# Side-chain changes in an antibody Fv against SoxS

The target is the SoxS protein from Hyphomicrobiales: MFHSRSCPWCAAWDRDIGPVYGKTPEGRLLTLRRVDADRSTDGGVRLSRPVDVTPTFVIVACGREVGRITGYPGEDHFWGLLGIEIERLRTTLATKC

The starting Fv, numbered sequentially along each chain, is: VH: EVQLQESGPSLVKPSQTLSLTCSVTGDSIKPFSFSWIRKFPGNKLEYMGYINYSDSTYYHPSLKSRISITRDTSKNQYYLQLNSVTTEDTATYYCARGRLTYWGQGTSVTVSS VL: DIVLTQSPATLSVTPGDSVSLSCRASQSVREVLHWYQQKSHESPRLLIKYADHRESGIPSRFSGSGSGTDFTLSINSVETEDFGMYFCQQDEELPYTFGGGTKLEIK

A model of the two together, with the target as the first chain:
């Protein structure tokens, strides 16, 4: 998760999803790492394109971006978008580096 | 504000097919999963199944031979079909979005001669 | 199937009382256990998700605890609008299942 200090949608995600994310099957599959976008442009990840919006959720496999959710559209919509990405990436996420 | 509304017949005869519609307003159904849940007389809830954003379905094993869940994204609707009903299928039927955060008002269905 | 057993079946209280409702799973559901309220002629309302996280708009007198197989919903100082049915639900494992419910009623 790329975030910044003055980001209302980042605060909304932290309120809605943050407290429960690690408890979910999705959160157990895709461990959350936070990147301060004010201090790092890539968070040590080979990005497919620059992160220009916060929040941005980059899905990483083997040190590289394999998927992305730009912005936070609300709780249920976020889970829907993440589910789509997990299904699309099922084989990729199962592959060993 | 997202709203879910179940519709369909309130009375169905044994051996017939129960068909229900969940109409969704306030949001597109495309990125979401939707579930059907029923509440029997005596307050027992049963999770019947879901359809997800890619049209993959899950059905409760006890219903698998006679249940069908479908959707039409152009009409923003989800559908339940339950074949060969008996009086034991008498219940209030609910549709729900996602992680069961938004529920419809429910529709009461009686299976009787 | 994971069986969720709720106790007591009925709980009669006076407004202002504090109560605890139990939900026990037949096998571990980790923290993937949710609590719903259903009042007469209404649809279920999500109260607590993932054992202990209160849903937005739910009064602070509702709280949840537990993990694995034993879970508790607590209501501090019951109000008249709190009477109705309470259900636990798990979605750690398919088929997703509900508890049998606890009826909270006025004494």
């Amino acid at each position: 998760m790329f975030h910044s200090r003055s980001c209302p949608w980042c605060a909304a995600w932290d309120r809605d999803i943050g407290p429960v994310y690690g408890k979910t099957p999705e959160g157990r599959l895709l461990t959350l790492r936070r990147v301060d976008a004010d201090r790092s442009t890539d968070g040590g990840v080979r990005l497919s394109r620059p992160v220009d919006v916060t929040p941005t959720f980059v899905i990483v496999a083997c040190g590289r971006e394999v998927g992305r959710i730009t912005g936070y559209p609300g709780e249920d919509h976020f889970w829907g978008l993440l589910g789509i990405e997990i299904e699309r990436l099922r084989t990729t996420l199962a592959t060993k580096c | 504000e997202v709203q879910l509304q179940e519709s369909g017949p309130s009375l169905v005869k044994p051996s017939q097919t129960l068909s229900l519609t969940c109409s969704v307003t306030g949001d597109s159904i495309k990125p979401f999963s939707f579930s059907w849940i029923r509440k029997f007389p005596g307050n027992k809830l049963e999770y019947m199944g879901y359809i997800n954003y890619s049209d993959s379905t899950y059905y409760h094993p006890s219903l698998k031979s006679r249940i069908s869940i479908t959707r039409d994204t152009s009409k923003n609707q989800y559908y339940l079909q339950l074949n060969s009903v008996t009086t034991e299928d008498t219940a209030t039927y609910y549709c729900a979005r996602g992680r069961l955060t938004y529920w419809g008002q429910g529709t009461s269905v009686t299976v009787s001669s | 199937d994971i069986v969720l057993t709720q106790s007591p079946a009925t709980l009669s209280v006076t407004p202002g009382d504090s109560v605890s409702l139990s939900c026990r799973a037949s096998q571990s559901v980790r923290e993937v256990l949710h609590w719903y309220q259903q009042k007469s002629h209404e649809s279920p309302r999500l109260l607590i998700k993932y054992a202990d996280h209160r849903e937005s708009g739910i009064p602070s007198r509702f709280s949840g605890s537990g993990s694995g197989t034993d879970f508790t919903l607590s209501i501090n100082s019951v109000e008249t609008e709190d009477f109705g049915m309470y259900f636990c639900q798990q979605d750690e494992e398919l088929p997703y299942t509900f508890g049998g419910g606890t009826k909270l009623e006025i004494k």

Every structure and outcome described here is a computed prediction, and none rests on measurement.

## Light-chain CDR2 and heavy-chain CDR3

The first candidate, light Tyr50Glu + His53Arg, is far less likely to bind than the starting design, by the model. Light Tyr50 originally lies against target Val20, Lys23 and Thr24 and makes a backbone hydrogen bond with Lys23, while light His53 covers target Pro19 and Val20. Charged replacements probably suit this partly nonpolar patch poorly, but the candidate has no reliable structure to inspect. The starting design remains the incumbent.

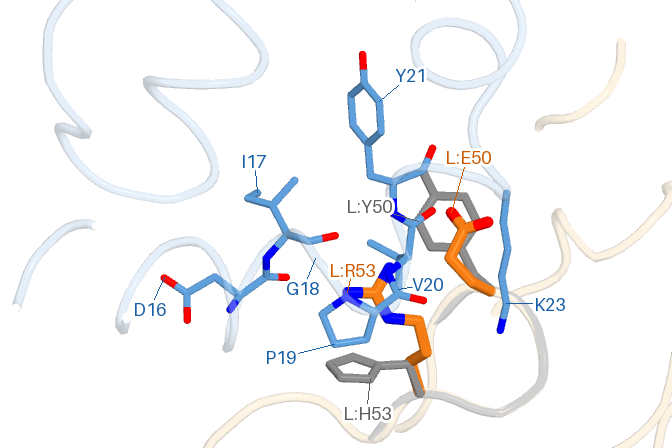
Light Tyr50Glu + His53Arg is overlaid on the earlier pose near target Pro19, Val20 and Lys23, with old side chains gray, new ones orange and target residues blue. These views use one predicted model apiece and draw its polar contacts as dashes; a bond that most other predictions lack is treated as absent in the text.

With heavy Arg99Gly + light Lys49Arg, predicted affinity decreases sharply. In the incumbent, heavy Arg99 forms a salt bridge with target Glu26 and rests on Trp79, and the framework residue light Lys49 pairs with target Glu75. Glycine removes both charge and packing surface, whereas arginine keeps the charge of lysine. The heavy change is thus the likelier cause, although it is not isolated and the new binding geometry is uncertain.

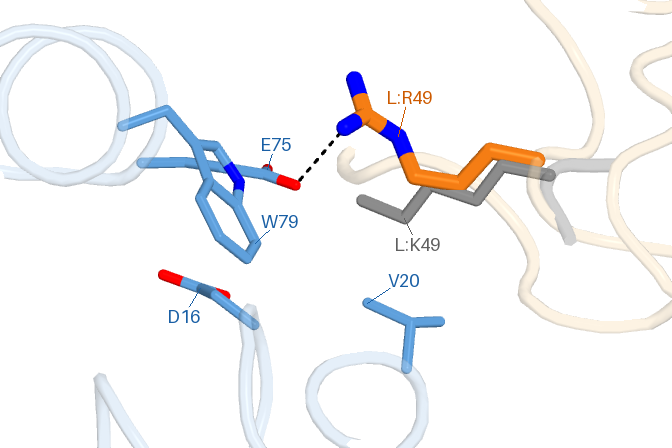
Light Lys49Arg is shown with target Asp16, Val20, Glu75 and Trp79.

Light Tyr50Arg alone is predicted to destabilize the complex severely. The model can no longer place the Fv with confidence. Arginine gives up the aromatic ring that lies on target Val20, Lys23 and Thr24 and would bring a positive charge near that lysine, so both lost packing and repulsion may contribute.

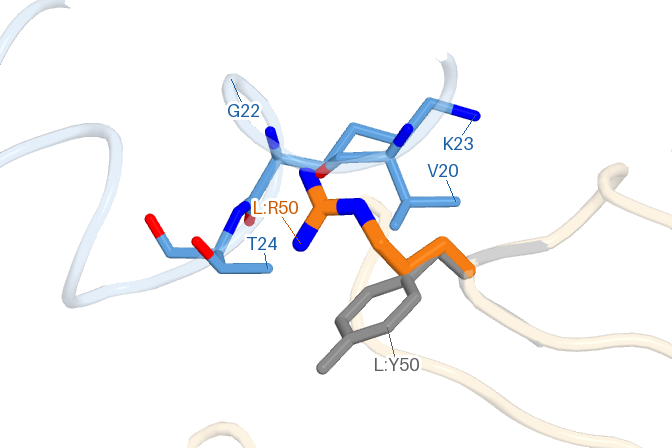
Light Tyr50Arg is overlaid on the earlier pose beside target Val20, Lys23 and Thr24.

Heavy Pro31Leu + heavy Arg99Pro + light Tyr50Asp brings a large decrease in predicted affinity. The replaced residues contact target His77, Glu26 with Trp79, and the patch around Lys23, respectively, and no dependable pose emerges without them. Proline cannot keep the salt bridge, and aspartate is a poor substitute for an aromatic ring, but the individual effects cannot be separated.

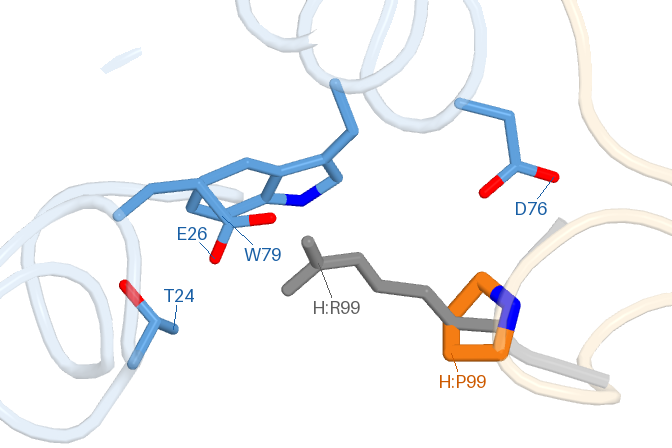
Heavy Arg99Pro is overlaid on the earlier pose near target Glu26, Asp76 and Trp79.

The model rates heavy Arg99Tyr + light Lys49Arg + light Tyr50Leu much less likely to bind. Its contacts are unresolved. Tyrosine might still pack against target Trp79 but cannot balance the charge of Glu26, and leucine lacks the flat face of light Tyr50. Either loss, or the altered shape beside target Glu75, could be responsible.

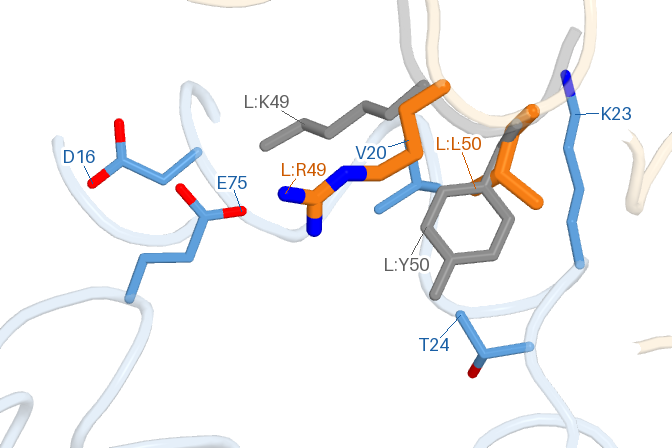
Light Lys49Arg + Tyr50Leu appears with target Val20, Lys23, Thr24 and Glu75.

Heavy Arg97Pro + light Val32Trp is predicted to destabilize the complex greatly, leaving the starting design in place. Heavy Arg97 packs against target Asp76 and forms a salt bridge with it, while light Val32 only grazes target Lys23 and Arg28. Proline removes the charge and may distort the loop, and tryptophan may be too large for its site. Without a trustworthy pose, both explanations remain tentative.

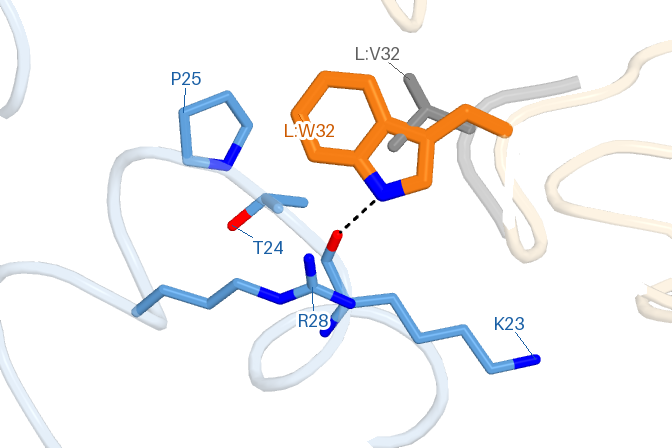
Light Val32Trp is shown beside target Lys23, Thr24, Pro25 and Arg28.

## The CDR1 loops and light position 53

Predicted affinity increases with heavy Pro31Ile, and this candidate becomes the incumbent. Proline contacts target His77, whereas isoleucine keeps that contact and also reaches Ile84. Nearby, heavy Asp27 gains a hydrogen bond to target His77. The branched nonpolar side chain appears to cover more of the target helix, and removing proline may also let the loop adjust.

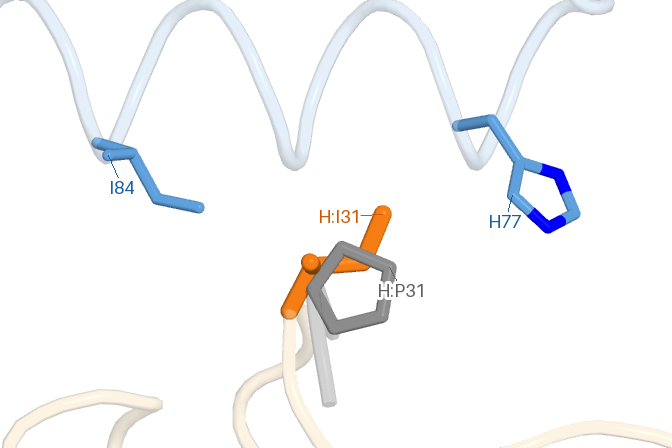
Heavy Pro31Ile is shown with target His77 and Ile84.

Light His53Tyr leaves predicted affinity about the same and is not retained. Tyrosine lies on target Pro19 and Val20, as histidine does, and adds a hydrogen bond to the backbone of target Arg15. That bond may do little more than replace bonds to water.

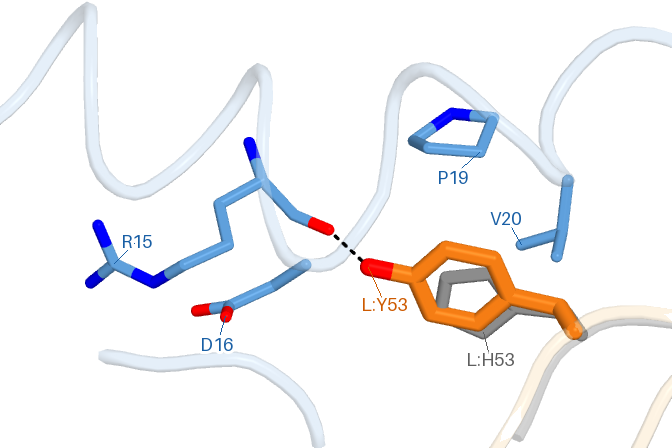
Light His53Tyr appears with target Arg15, Asp16, Pro19 and Val20.

Light Val32Tyr makes the Fv far less likely to bind, by the model. Where valine makes only marginal contact, tyrosine packs against target Lys23, Thr24 and Pro25 and hydrogen bonds to Arg28 and the Lys23 backbone. Light Glu31 also gains a salt bridge with target Arg28. However, light Glu92 loses its bridge to that arginine, and light Tyr50 loses its backbone hydrogen bond with target Lys23. The ring seems to displace interactions worth more than those it adds.

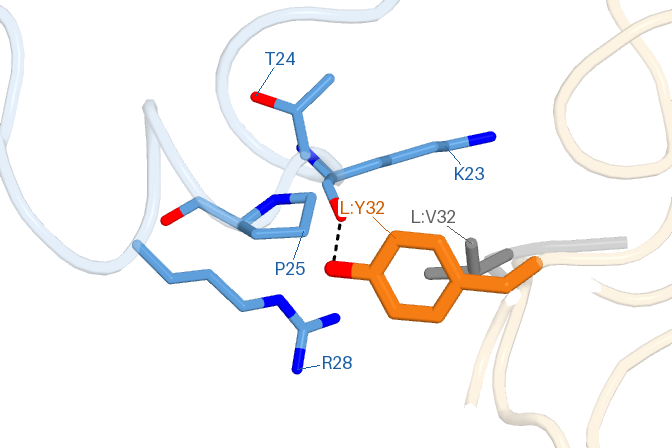
Light Val32Tyr is shown against target Lys23, Thr24, Pro25 and Arg28.

Heavy Ile31Leu is predicted neither to stabilize nor to destabilize the complex appreciably, so isoleucine stays. Packing shifts from target His77 and Ile84 to Leu81, and heavy Tyr53 gains a hydrogen bond to the backbone of target Ile84. The two aliphatic side chains apparently find comparable footing on this helix.

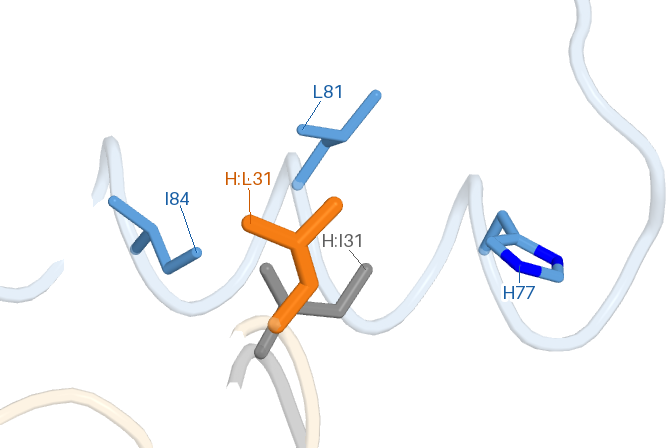
Heavy Ile31Leu appears with target His77, Leu81 and Ile84.

## Heavy-chain loops along target Glu75 to Glu87

Heavy Tyr53His + Thr101Arg is predicted to stabilize the complex, and both changes are carried forward. Heavy Tyr53 lies against target Gly83, Ile84 and Glu87 and hydrogen bonds to the Gly83 backbone. Histidine keeps the packing on Ile84 and Glu87 and bonds to Glu87 instead. Heavy Thr101 only brushes target Asp76 in the incumbent, whereas arginine forms salt bridges with both Glu75 and Asp76. Each change plausibly suits this acidic stretch, but neither is tested alone.

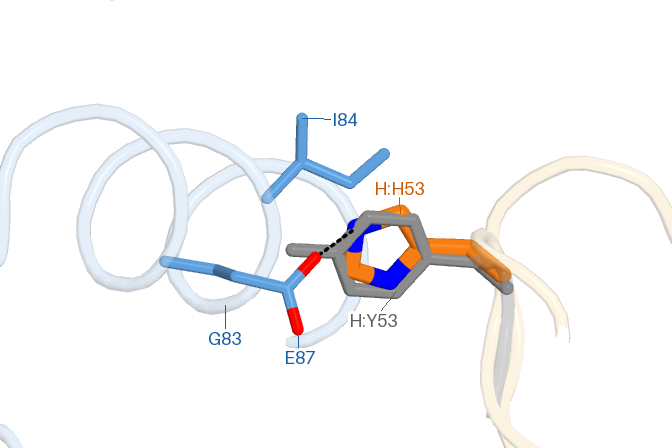
Heavy Tyr53His is shown with target Gly83, Ile84 and Glu87.

With heavy Phe32Ile, predicted affinity decreases and the incumbent stands. Both side chains contact target Asp76 and His77, so the difference may lie in their surroundings. Heavy Arg97 and Arg101 gain packing on target Asp76 and Glu75, respectively. Against this, the hydrogen bonds from heavy Asp27 to target His77 and from heavy Asn52 to target Glu87 disappear, as does the packing of heavy His53 on Glu87. The phenyl ring may help position these neighbors.

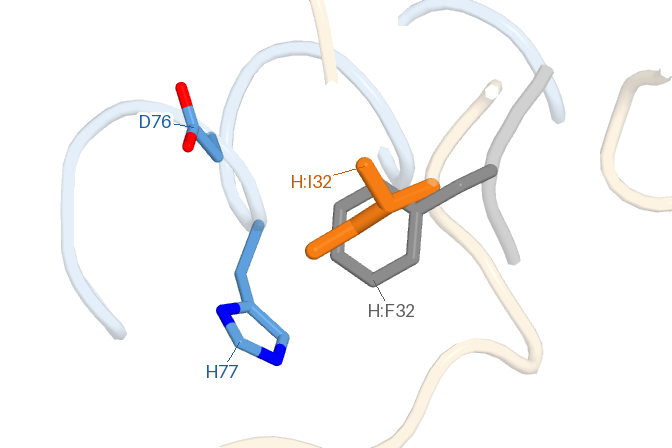
Heavy Phe32Ile appears beside target Asp76 and His77.

## Ring contacts and adjoining loop positions

Light His53Phe is about as likely to bind as the incumbent, by the model, and is set aside. Phenylalanine covers target Pro19 and Val20 just as histidine does. Together with the tyrosine result, this suggests that the patch accepts rings of differing polarity.

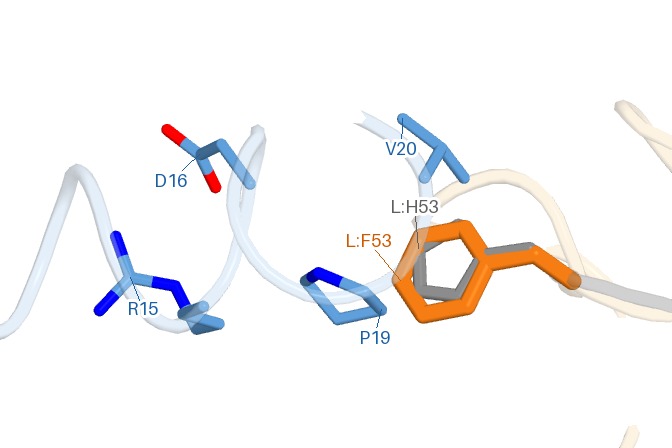
Light His53Phe is shown with target Arg15, Asp16, Pro19 and Val20.

For heavy Phe32Tyr + light Glu31Ile, predicted affinity decreases steeply. In the incumbent, heavy Phe32 sits on target Asp76 and His77, and light Glu31 rests against target Lys23. The added hydroxyl may crowd the first site, and isoleucine removes a negative charge beside a lysine. The candidate yields no convincing pose, so the cause is unresolved.

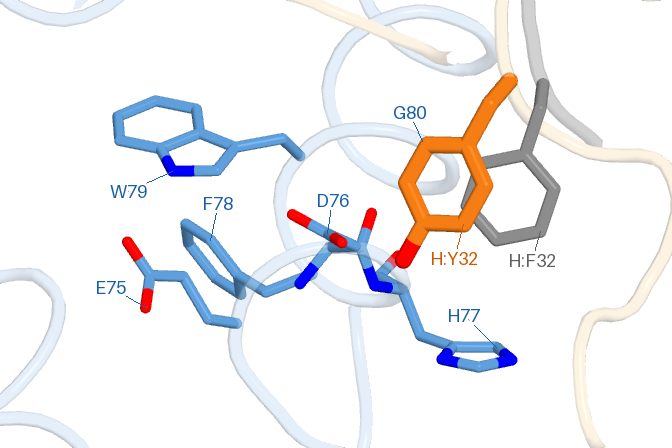
Heavy Phe32Tyr is overlaid on the earlier pose along target Glu75 to Gly80.

Heavy Lys30Thr + heavy Leu100Phe + light His53Phe increases predicted affinity and becomes the incumbent. Neither heavy position makes a lasting target contact before or after, and light Phe53 keeps the packing on target Pro19 and Val20. Elsewhere, heavy Arg97 gains packing on target Asp76. Since the light change alone is neutral, one or both heavy changes probably contribute, perhaps through loop shape, although the contacts explain little of the gain.

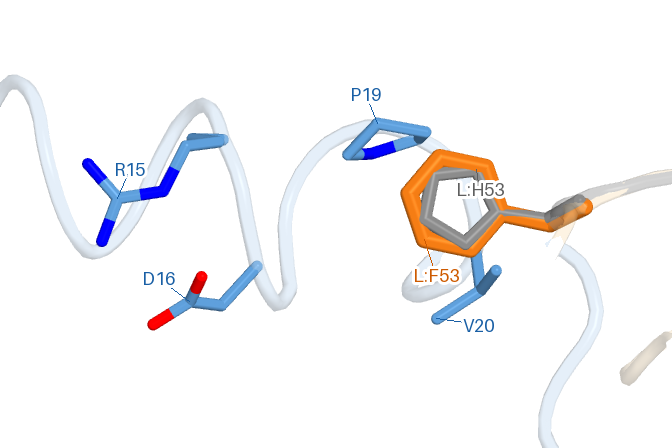
Light His53Phe appears near target Arg15, Asp16, Pro19 and Val20.

Heavy Ser33Pro + heavy Phe34Tyr + light Arg30Gly leaves predicted affinity essentially unchanged and is not adopted. The heavy positions have no consistent target contact in either form. Glycine removes the like-charge approach of light Arg30 to target Arg28, but also the packing between them. Light Glu31 gains a salt bridge with target Lys23, while heavy Arg97 loses its packing on target Asp76. These effects may cancel.

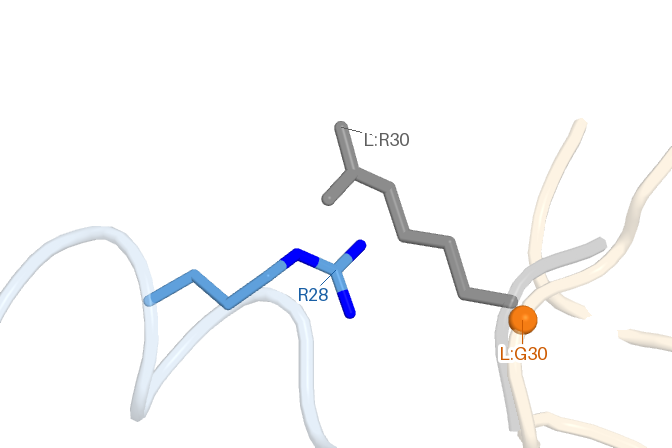
Light Arg30Gly is shown with target Arg28.

## The whole interface

The best design carries heavy Lys30Thr + Pro31Ile + Tyr53His + Leu100Phe + Thr101Arg and light His53Phe. By the model, it is far more likely to bind than the starting Fv.

Its sequence is: VH: EVQLQESGPSLVKPSQTLSLTCSVTGDSITIFSFSWIRKFPGNKLEYMGYINHSDSTYYHPSLKSRISITRDTSKNQYYLQLNSVTTEDTATYYCARGRFRYWGQGTSVTVSS VL: DIVLTQSPATLSVTPGDSVSLSCRASQSVREVLHWYQQKSHESPRLLIKYADFRESGIPSRFSGSGSGTDFTLSINSVETEDFGMYFCQQDEELPYTFGGGTKLEIK

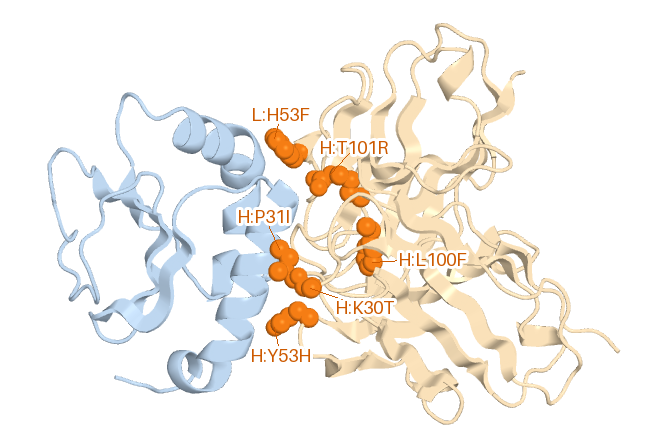
The whole final complex is shown with the target pale blue, the binder pale orange and side chains that differ from the start as orange spheres.

The predictions favor a binder that matches the target's charged regions. Heavy Arg97, Arg99 and Arg101 and light Lys49 supply positive charge to target Glu26, Glu75 and Asp76, while light Asp52 and Glu92 pair with target Lys23 and Arg28. Polar side chains at heavy Asn52, His53 and Ser54 hydrogen bond to target Glu87.

For packing, they favor isoleucine or leucine at heavy 31, facing target His77, Leu81 and Ile84, with phenylalanine at heavy 32 and tyrosine at light 50. Histidine, tyrosine and phenylalanine serve about equally at light 53, over target Pro19 and Val20.

They disfavor arginine at light 50, a bulky ring at light 32 and isoleucine at heavy 32. Other replacements of light Tyr50, and removal of heavy Arg97 or Arg99, also look costly, though that evidence comes only from combined changes. New contacts appear most useful when they leave the surrounding hydrogen bonds and salt bridges largely intact.